The starting design is a 65-residue minibinder of three helices, modelled against a bacterial DUF6036 domain-containing protein. Its first helix lies along the target and supplies most of the contacts, while the other two touch the edges of the site. All structures and outcomes here come from computation, and none has been tested in the lab.

Target: MTRKPREILPLRAPLEAVHRHLERCEGDIIGGAAASILGKPRITADVDVMILLSVDDLPAFLEAAAQEGLEPRIPDALDFARRHRVLLLRHRESGINVDISLGILPFEQEAVERSQVHRIGSIELRLPTPEDFIIFKAVAHRPVDLEDIRAVIAKHPNLDRERIRGWVQAFAEVLEMPELWEDIAPLLEER

Starting design: MSAYIVIFILRQLARALIEILERGPSEKAKRALEKVDQIYDEIEANPDDEEIHEELWQELKQIIL

In silico complex, binder last:
Amino acid sequence: MTRKPREILPLRAPLEAVHRHLERCEGDIIGGAAASILGKPRITADVDVMILLSVDDLPAFLEAAAQEGLEPRIPDALDFARRHRVLLLRHRESGINVDISLGILPFEQEAVERSQVHRIGSIELRLPTPEDFIIFKAVAHRPVDLEDIRAVIAKHPNLDRERIRGWVQAFAEVLEMPELWEDIAPLLEER
Amino acid sequence: MSAYIVIFILRQLARALIEILERGPSEKAKRALEKVDQIYDEIEANPDDEEIHEELWQELKQIIL
């Protein structure tokens, strides 16, 4: 039995509910739960999910989510998701927030398609590749995201560094934010 | 600039603003969310105009920064 990150055990129920629900479409777990598994375990309060689904399919997706105990946490959650591409749910039994983002960019679609299954004790999750996780965090560019990147680089010495560089530089150029690449480049080169 | 890049950023901002509003009333967060909705409305009205999308991105950067 492999050692499991203790920091995601409080999220077991919503993670299992999401995993069962994602059998209906392509998707994966992202954010803090993914960070804890791919890098250094850390406490995270929410479940973040990325799915590949048309906005037109959201009503059926939401109805199916209710069977797994996932319910809207705002008024008009469906209309909000059509506009903002995120379905804001809560796992009823645990009270834990579950944010389900619709993949928008070609990178996001590719990252979900490349995602991999992980078994963490009795929990089964689909996660981004380490490279794609780093790219997501580089674009988010908060202090916690840079620490997550550092931990993932340390744990995965054989990263496809050219993929990371290519996507992060493309985002940095389009967004006119050179710091997105400049702040992670030393971390990739030091190993 | 593709509309998808602006929508991608708007999604993250909208999530953050809702989280703030879930913790209590915030007139600043409410106005920011209204601005986010206005930017989305302009993208919907001009889905293929990349110059407008670039202008909207520059406005959004001022809100974030």

On the binder's first helix, Ile5, Phe8 and Ile9 meet a hydrophobic patch that includes target Leu105, Val139, Val174 and Leu175. Further along, binder Arg11 and Arg15 pair with acidic target residues, and Ile18 rests on target Phe80 and Leu88. The second helix sits beside target Arg83 and His84, and the third beside Leu175 and Glu176. Each variant is built on and compared with the template, the best design so far.

What does R11Q + D37N + Y40D do?

Prediction: binding is greatly reduced, and the variant finds no reliable placement. In the template, binder Arg11 forms a salt bridge with target Glu108 and a hydrogen bond to the Leu102 backbone. Glutamine is shorter and uncharged, a plausible cost, though the second-helix changes beside target Arg83 and His84 may also contribute.

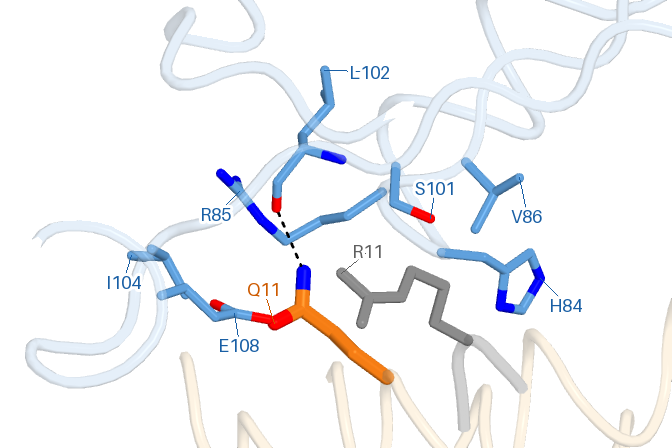
R11Q, with the old side chain in gray, the new one in orange and target residues, including Leu102 and Glu108, in blue. Here and below, any dashes link polar atoms that lie close in one sampled model; a bond that most other predictions lack is treated as absent in the text.

How does I9L + E19R + E44R fare?

Prediction: it ranks higher and becomes the template. Binder Glu19 sat near the like charge of target Asp46, whereas Arg19 forms salt bridges with Asp46, Asp48 and Asp99, despite lying near target Arg73. Turning repulsion into attraction is the likeliest source of the gain. Binder Leu9 keeps the contact with target Leu175, and Arg44 makes no lasting contact.

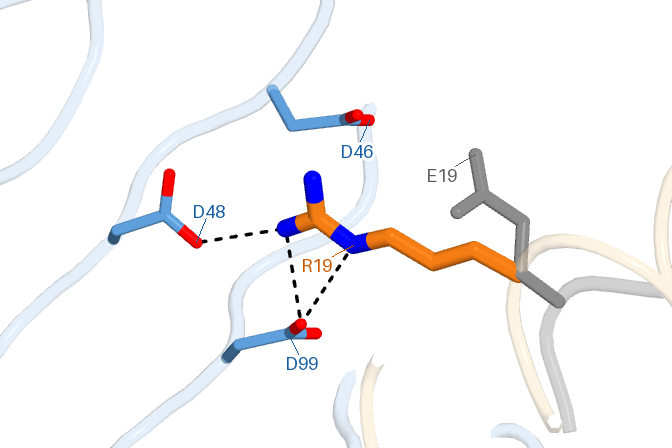
E19R beside target Asp46, Asp48 and Asp99.

What about F8M + L10V + Q58E?

Prediction: the combination is strongly deleterious, leaving the binding mode uncertain. Binder Phe8 lay against target Leu105, Glu108 and Val139, and flexible methionine may fill that space less well than a ring. Q58E puts a negative charge where the binder hydrogen-bonded to target Glu176. Binder Leu10 had no regular contact to lose.

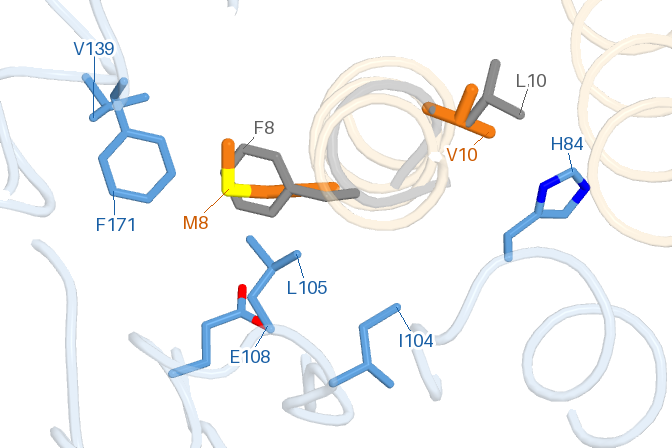
F8M + L10V, with target residues including Leu105, Glu108 and Val139.

What happens with R15F + Q58R + K61R?

Prediction: it binds much more weakly. Binder Phe15 lies on target Val86, Leu88 and Asp99 but cannot replace Arg15's salt bridges to Asp48 and Asp99. Neither new arginine keeps its predecessor's bond to target Glu176. Binder Ile5 and Ile7 gain some packing, which apparently does not offset these losses.

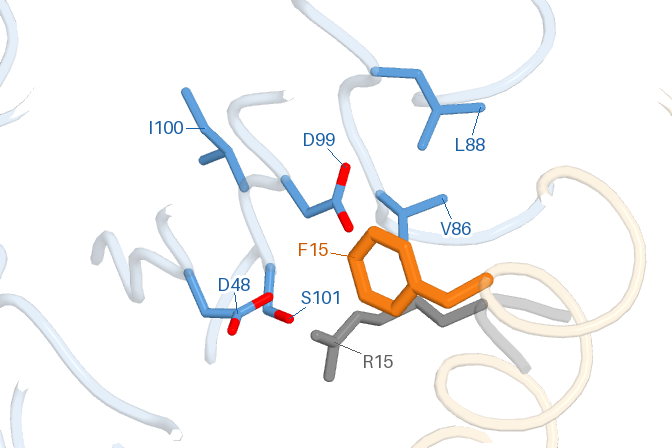
R15F among target Asp48, Val86, Leu88 and Asp99.

Where does L9M + A16Q + W57H land?

Prediction: binding is improved, and these changes are carried forward. Binder Met9 and His57 both still touch target Leu175, but Trp57's hydrogen bond to that residue's backbone and its contact with Met177 are gone. Binder Gln16 stays clear of the target. The contacts do not explain the gain.

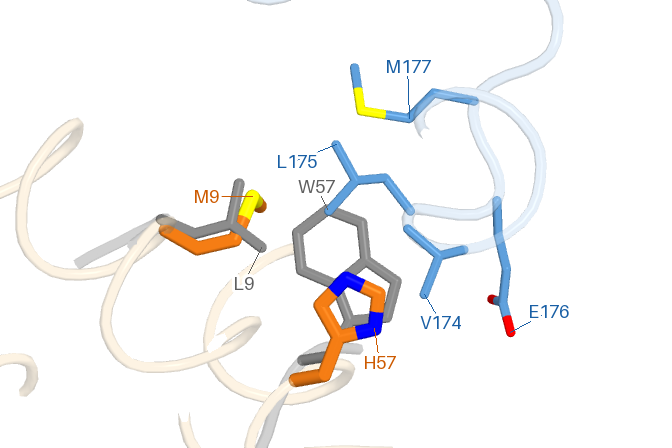
W57H + L9M near target Val174, Leu175, Glu176 and Met177.

How does Y4F + R11S + I18M compare?

Prediction: it ranks far lower. Binder Phe4 still meets target Ile104, and Met18 still meets Phe80 and Leu88. Ser11, however, only grazes target His84 and Arg85, and the bonds to Glu108 and Leu102 disappear. That makes the shortened side chain at position 11 the main suspect.

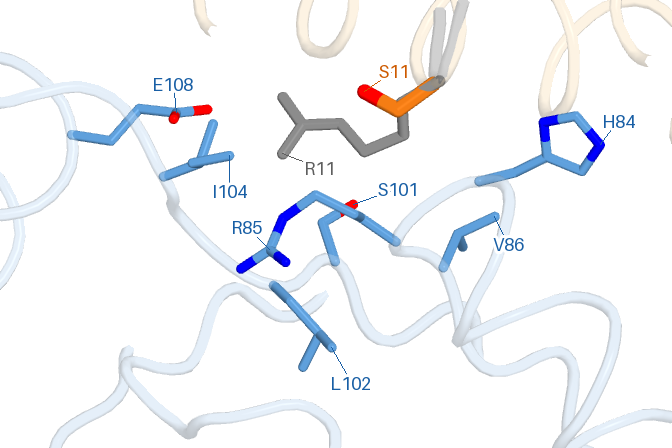
R11S with target residues including His84, Arg85, Leu102 and Glu108.

What is the effect of R11Y + E22Y + E54K?

Prediction: binding is sharply reduced, with no dependable model of the complex. Tyrosine offers bulk at binder position 11 but no charge for target Glu108, and E22Y removes the acid that paired with target Arg73. Any relief of the repulsion between binder Glu54 and target Glu176 seems insufficient.

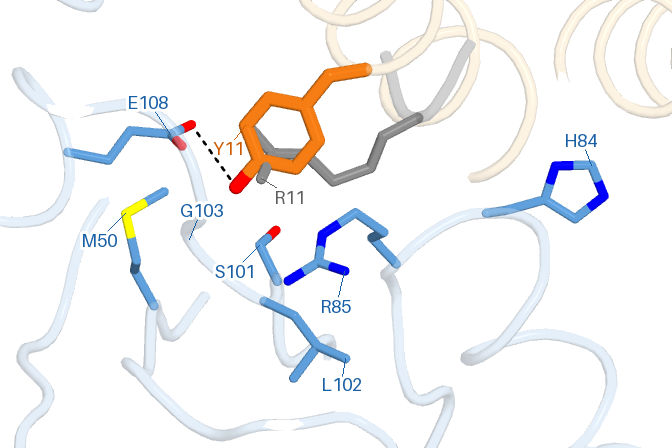
R11Y with target residues including Met50, Ser101, Leu102 and Glu108.

What comes of M9Y + R15E + H57K?

Prediction: it is highly deleterious, and the binder's position cannot be pinned down. R15E puts an acid where arginine paired with target Asp48 and Asp99, so repulsion is likely. The other changes alter side chains resting on target Leu175 and may add to the damage.

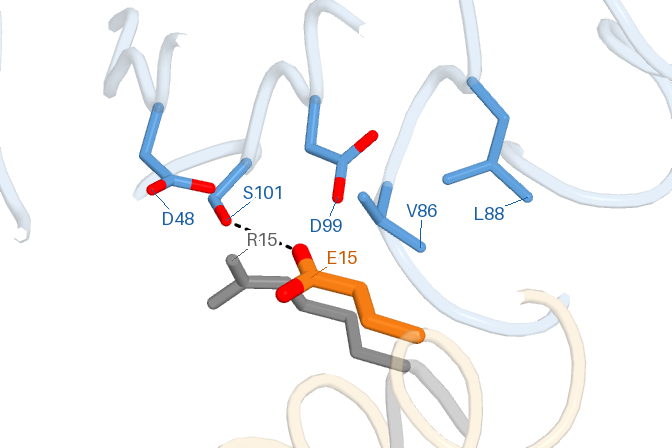
R15E beside target Asp48, Val86 and Asp99.

How about I5V + R19E + D37L?

Prediction: it ranks much lower and has no convincing fit. R19E returns a negative charge to the target's aspartate cluster. D37L removes the binder carboxylate that engaged target Arg83 and His84, and I5V trims a side chain touching Leu105 and Val174. Any of these could hurt.

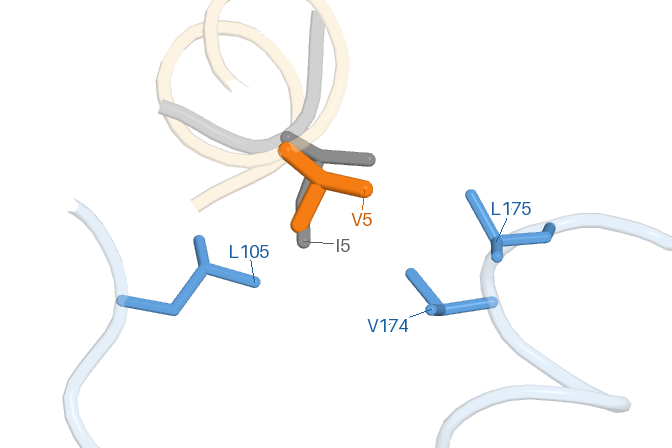
I5V, laid onto the template's pose, near target Leu105, Val174 and Leu175.

What does A14S + I18M + Y40L bring?

Prediction: it binds more tightly and takes over as the template. Binder Ser14 adds a hydrogen bond to target His84, and Leu40 leans on that histidine, where Tyr40 lay on Arg83. Binder Met18 reaches target Ile74 as well as Phe80 and Leu88. Binder Arg11 loses some packing but keeps its polar bonds.

A closer fit around this patch may explain the gain, though no change is isolated. I18M also appeared in the far lower-ranked variant with R11S, so it is no guarantee on its own.

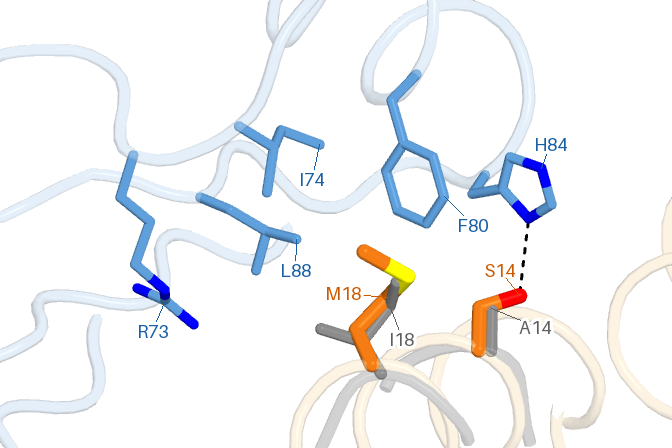
I18M + A14S beside target Ile74, Phe80, His84 and Leu88.

How does D37N + D41S + A45E perform?

Prediction: binding is reduced. Binder Asn37 still hydrogen-bonds to target Arg83 and His84, but the salt bridges from Asp37 and Asp41 to Arg83 are lost, and Glu45 makes no contact in their place. Charge appears to add something here beyond hydrogen bonding.

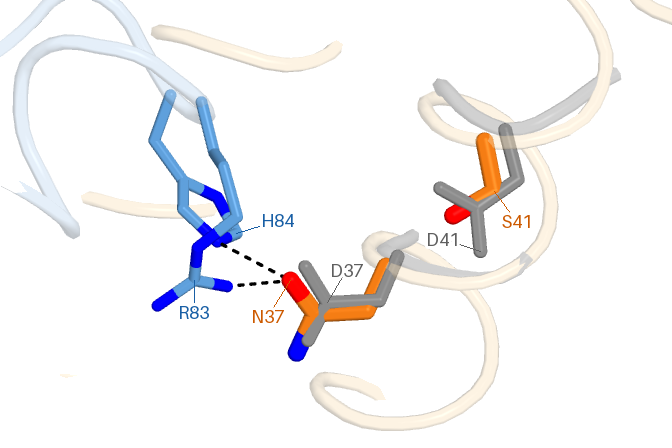
D37N + D41S next to target Arg83 and His84.

What follows from M9L + R11E + Q58P?

Prediction: it binds far more weakly, without a trustworthy pose. R11E reverses the charge facing target Glu108. Proline at binder position 58 cannot keep glutamine's hydrogen bond to target Glu176 and may distort the third helix. Leu9 served in an earlier template, so it is the least likely cause.

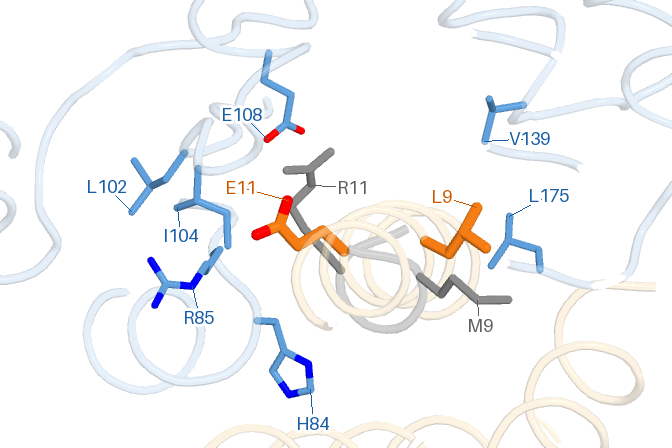
R11E + M9L, with target residues including Leu102, Glu108 and Leu175.

What if the changes are R11A + L40N + R44Q?

Prediction: the set is strongly deleterious. Binder Ala11 cannot bond to target Glu108 or Leu102, and Asn40 trades packing on His84 for a hydrogen bond to the Arg83 backbone. Binder Arg15 also loses target Asp99, and Met18 loses Ile74, suggesting that the first helix sits less snugly. Removing binder Arg44's like charge near target Arg83 does not make up for this.

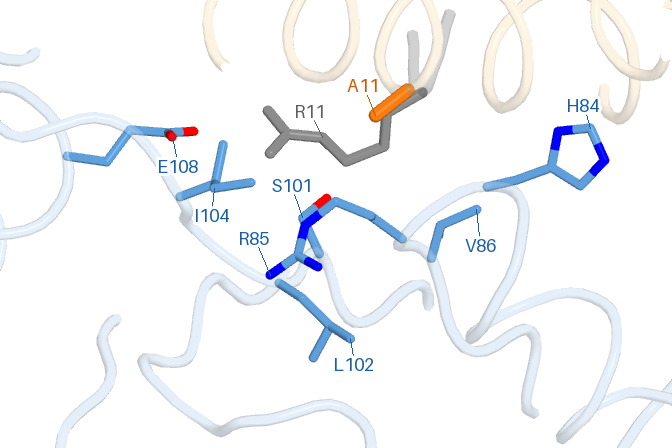
R11A with target residues including His84, Arg85, Leu102 and Glu108.

Where does Q12F + L40K + Q58I rank?

Prediction: it ranks far lower, and its docking is unresolved. L40K brings a positive charge near target Arg83, while Q58I removes the group that hydrogen-bonded to target Glu176. Binder Gln12 had no persistent contact, so the effect of a ring there is unclear.

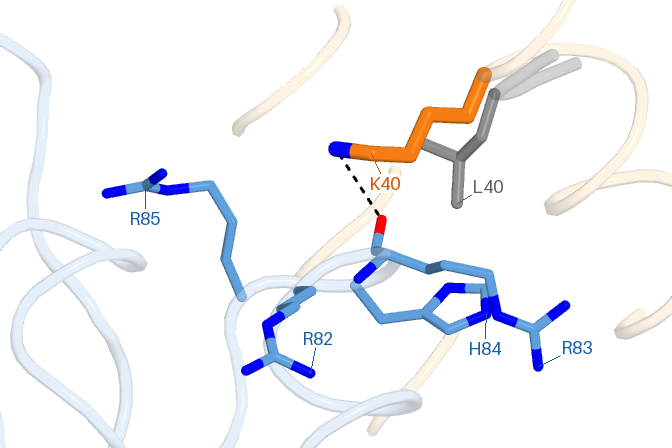
L40K near target Arg82, Arg83, His84 and Arg85.

What is the result of Y4F + F8T + L40Y?

Prediction: binding is greatly reduced. Binder Thr8 retains target Leu105 but loses Phe8's contacts with Glu108 and Val139, probably leaving a gap. Binder Phe4 keeps its place on target Ile104, and Tyr40 returns to Arg83, as in the starting design. Binder Ile7 also slips off target Arg85.

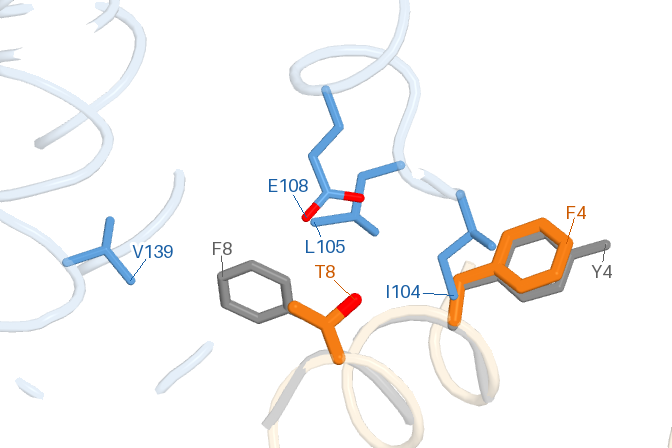
F8T + Y4F beside target Ile104, Leu105, Glu108 and Val139.

How does S14I + M18I + R19S turn out?

Prediction: it binds much more weakly, with no well-defined complex. Binder Ile14 lacks the hydroxyl that bonded to target His84 and may crowd it. Ile18 restores a side chain that did not reach target Ile74, and Ser19 lacks the charge to pair with Asp46, Asp48 and Asp99.

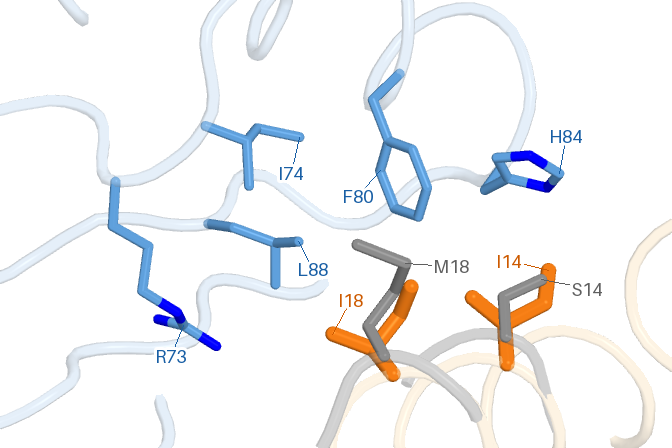
M18I + S14I with target Ile74, Phe80, His84 and Leu88.

The best design is the template established by A14S + I18M + Y40L. It ranks far higher than the start, and its interface is predicted with confidence. In total it carries I9M + A14S + A16Q + I18M + E19R + Y40L + E44R + W57H.

Final design: MSAYIVIFMLRQLSRQLMRILERGPSEKAKRALEKVDQILDEIRANPDDEEIHEELHQELKQIIL

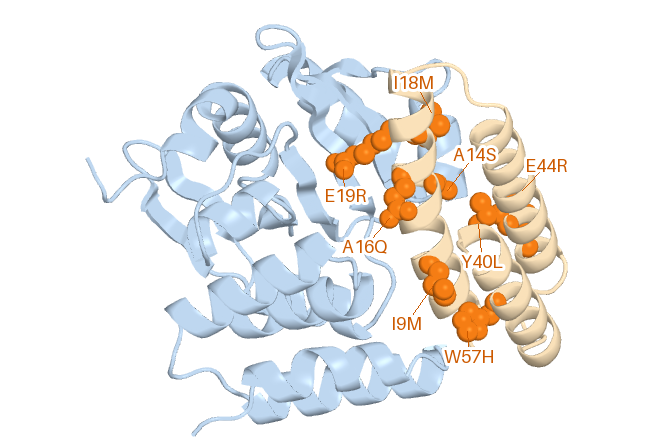
The final complex, with the target in pale blue, the binder in pale orange and side chains that differ from the start as orange spheres.

Because the changes always came in groups, the lessons for single positions are inferences. The predictions favor a first helix with arginines at binder positions 11, 15 and 19. Arg11 serves target Glu108 and the Leu102 backbone, while Arg15 and Arg19 serve the cluster of Asp46, Asp48 and Asp99. Every variant that replaced one of these arginines ranks far lower.

Around those charges, the predictions favor hydrophobic packing: a phenylalanine ring at binder position 8 against target Leu105 and Val139, Ile5 and Met9 toward target Val174 and Leu175, and Met18 against target Ile74, Phe80 and Leu88. Target His84 appears well suited by a small hydrogen-bonding side chain at position 14 and leucine at 40.

At the edges, the favored pattern is acids at binder positions 37 and 41 for target Arg83, Glu22 for target Arg73, and Gln58 for target Glu176. The predictions argue against acidic or neutral replacements for the three arginines, smaller side chains at position 8, and removing the charges that face target Arg83.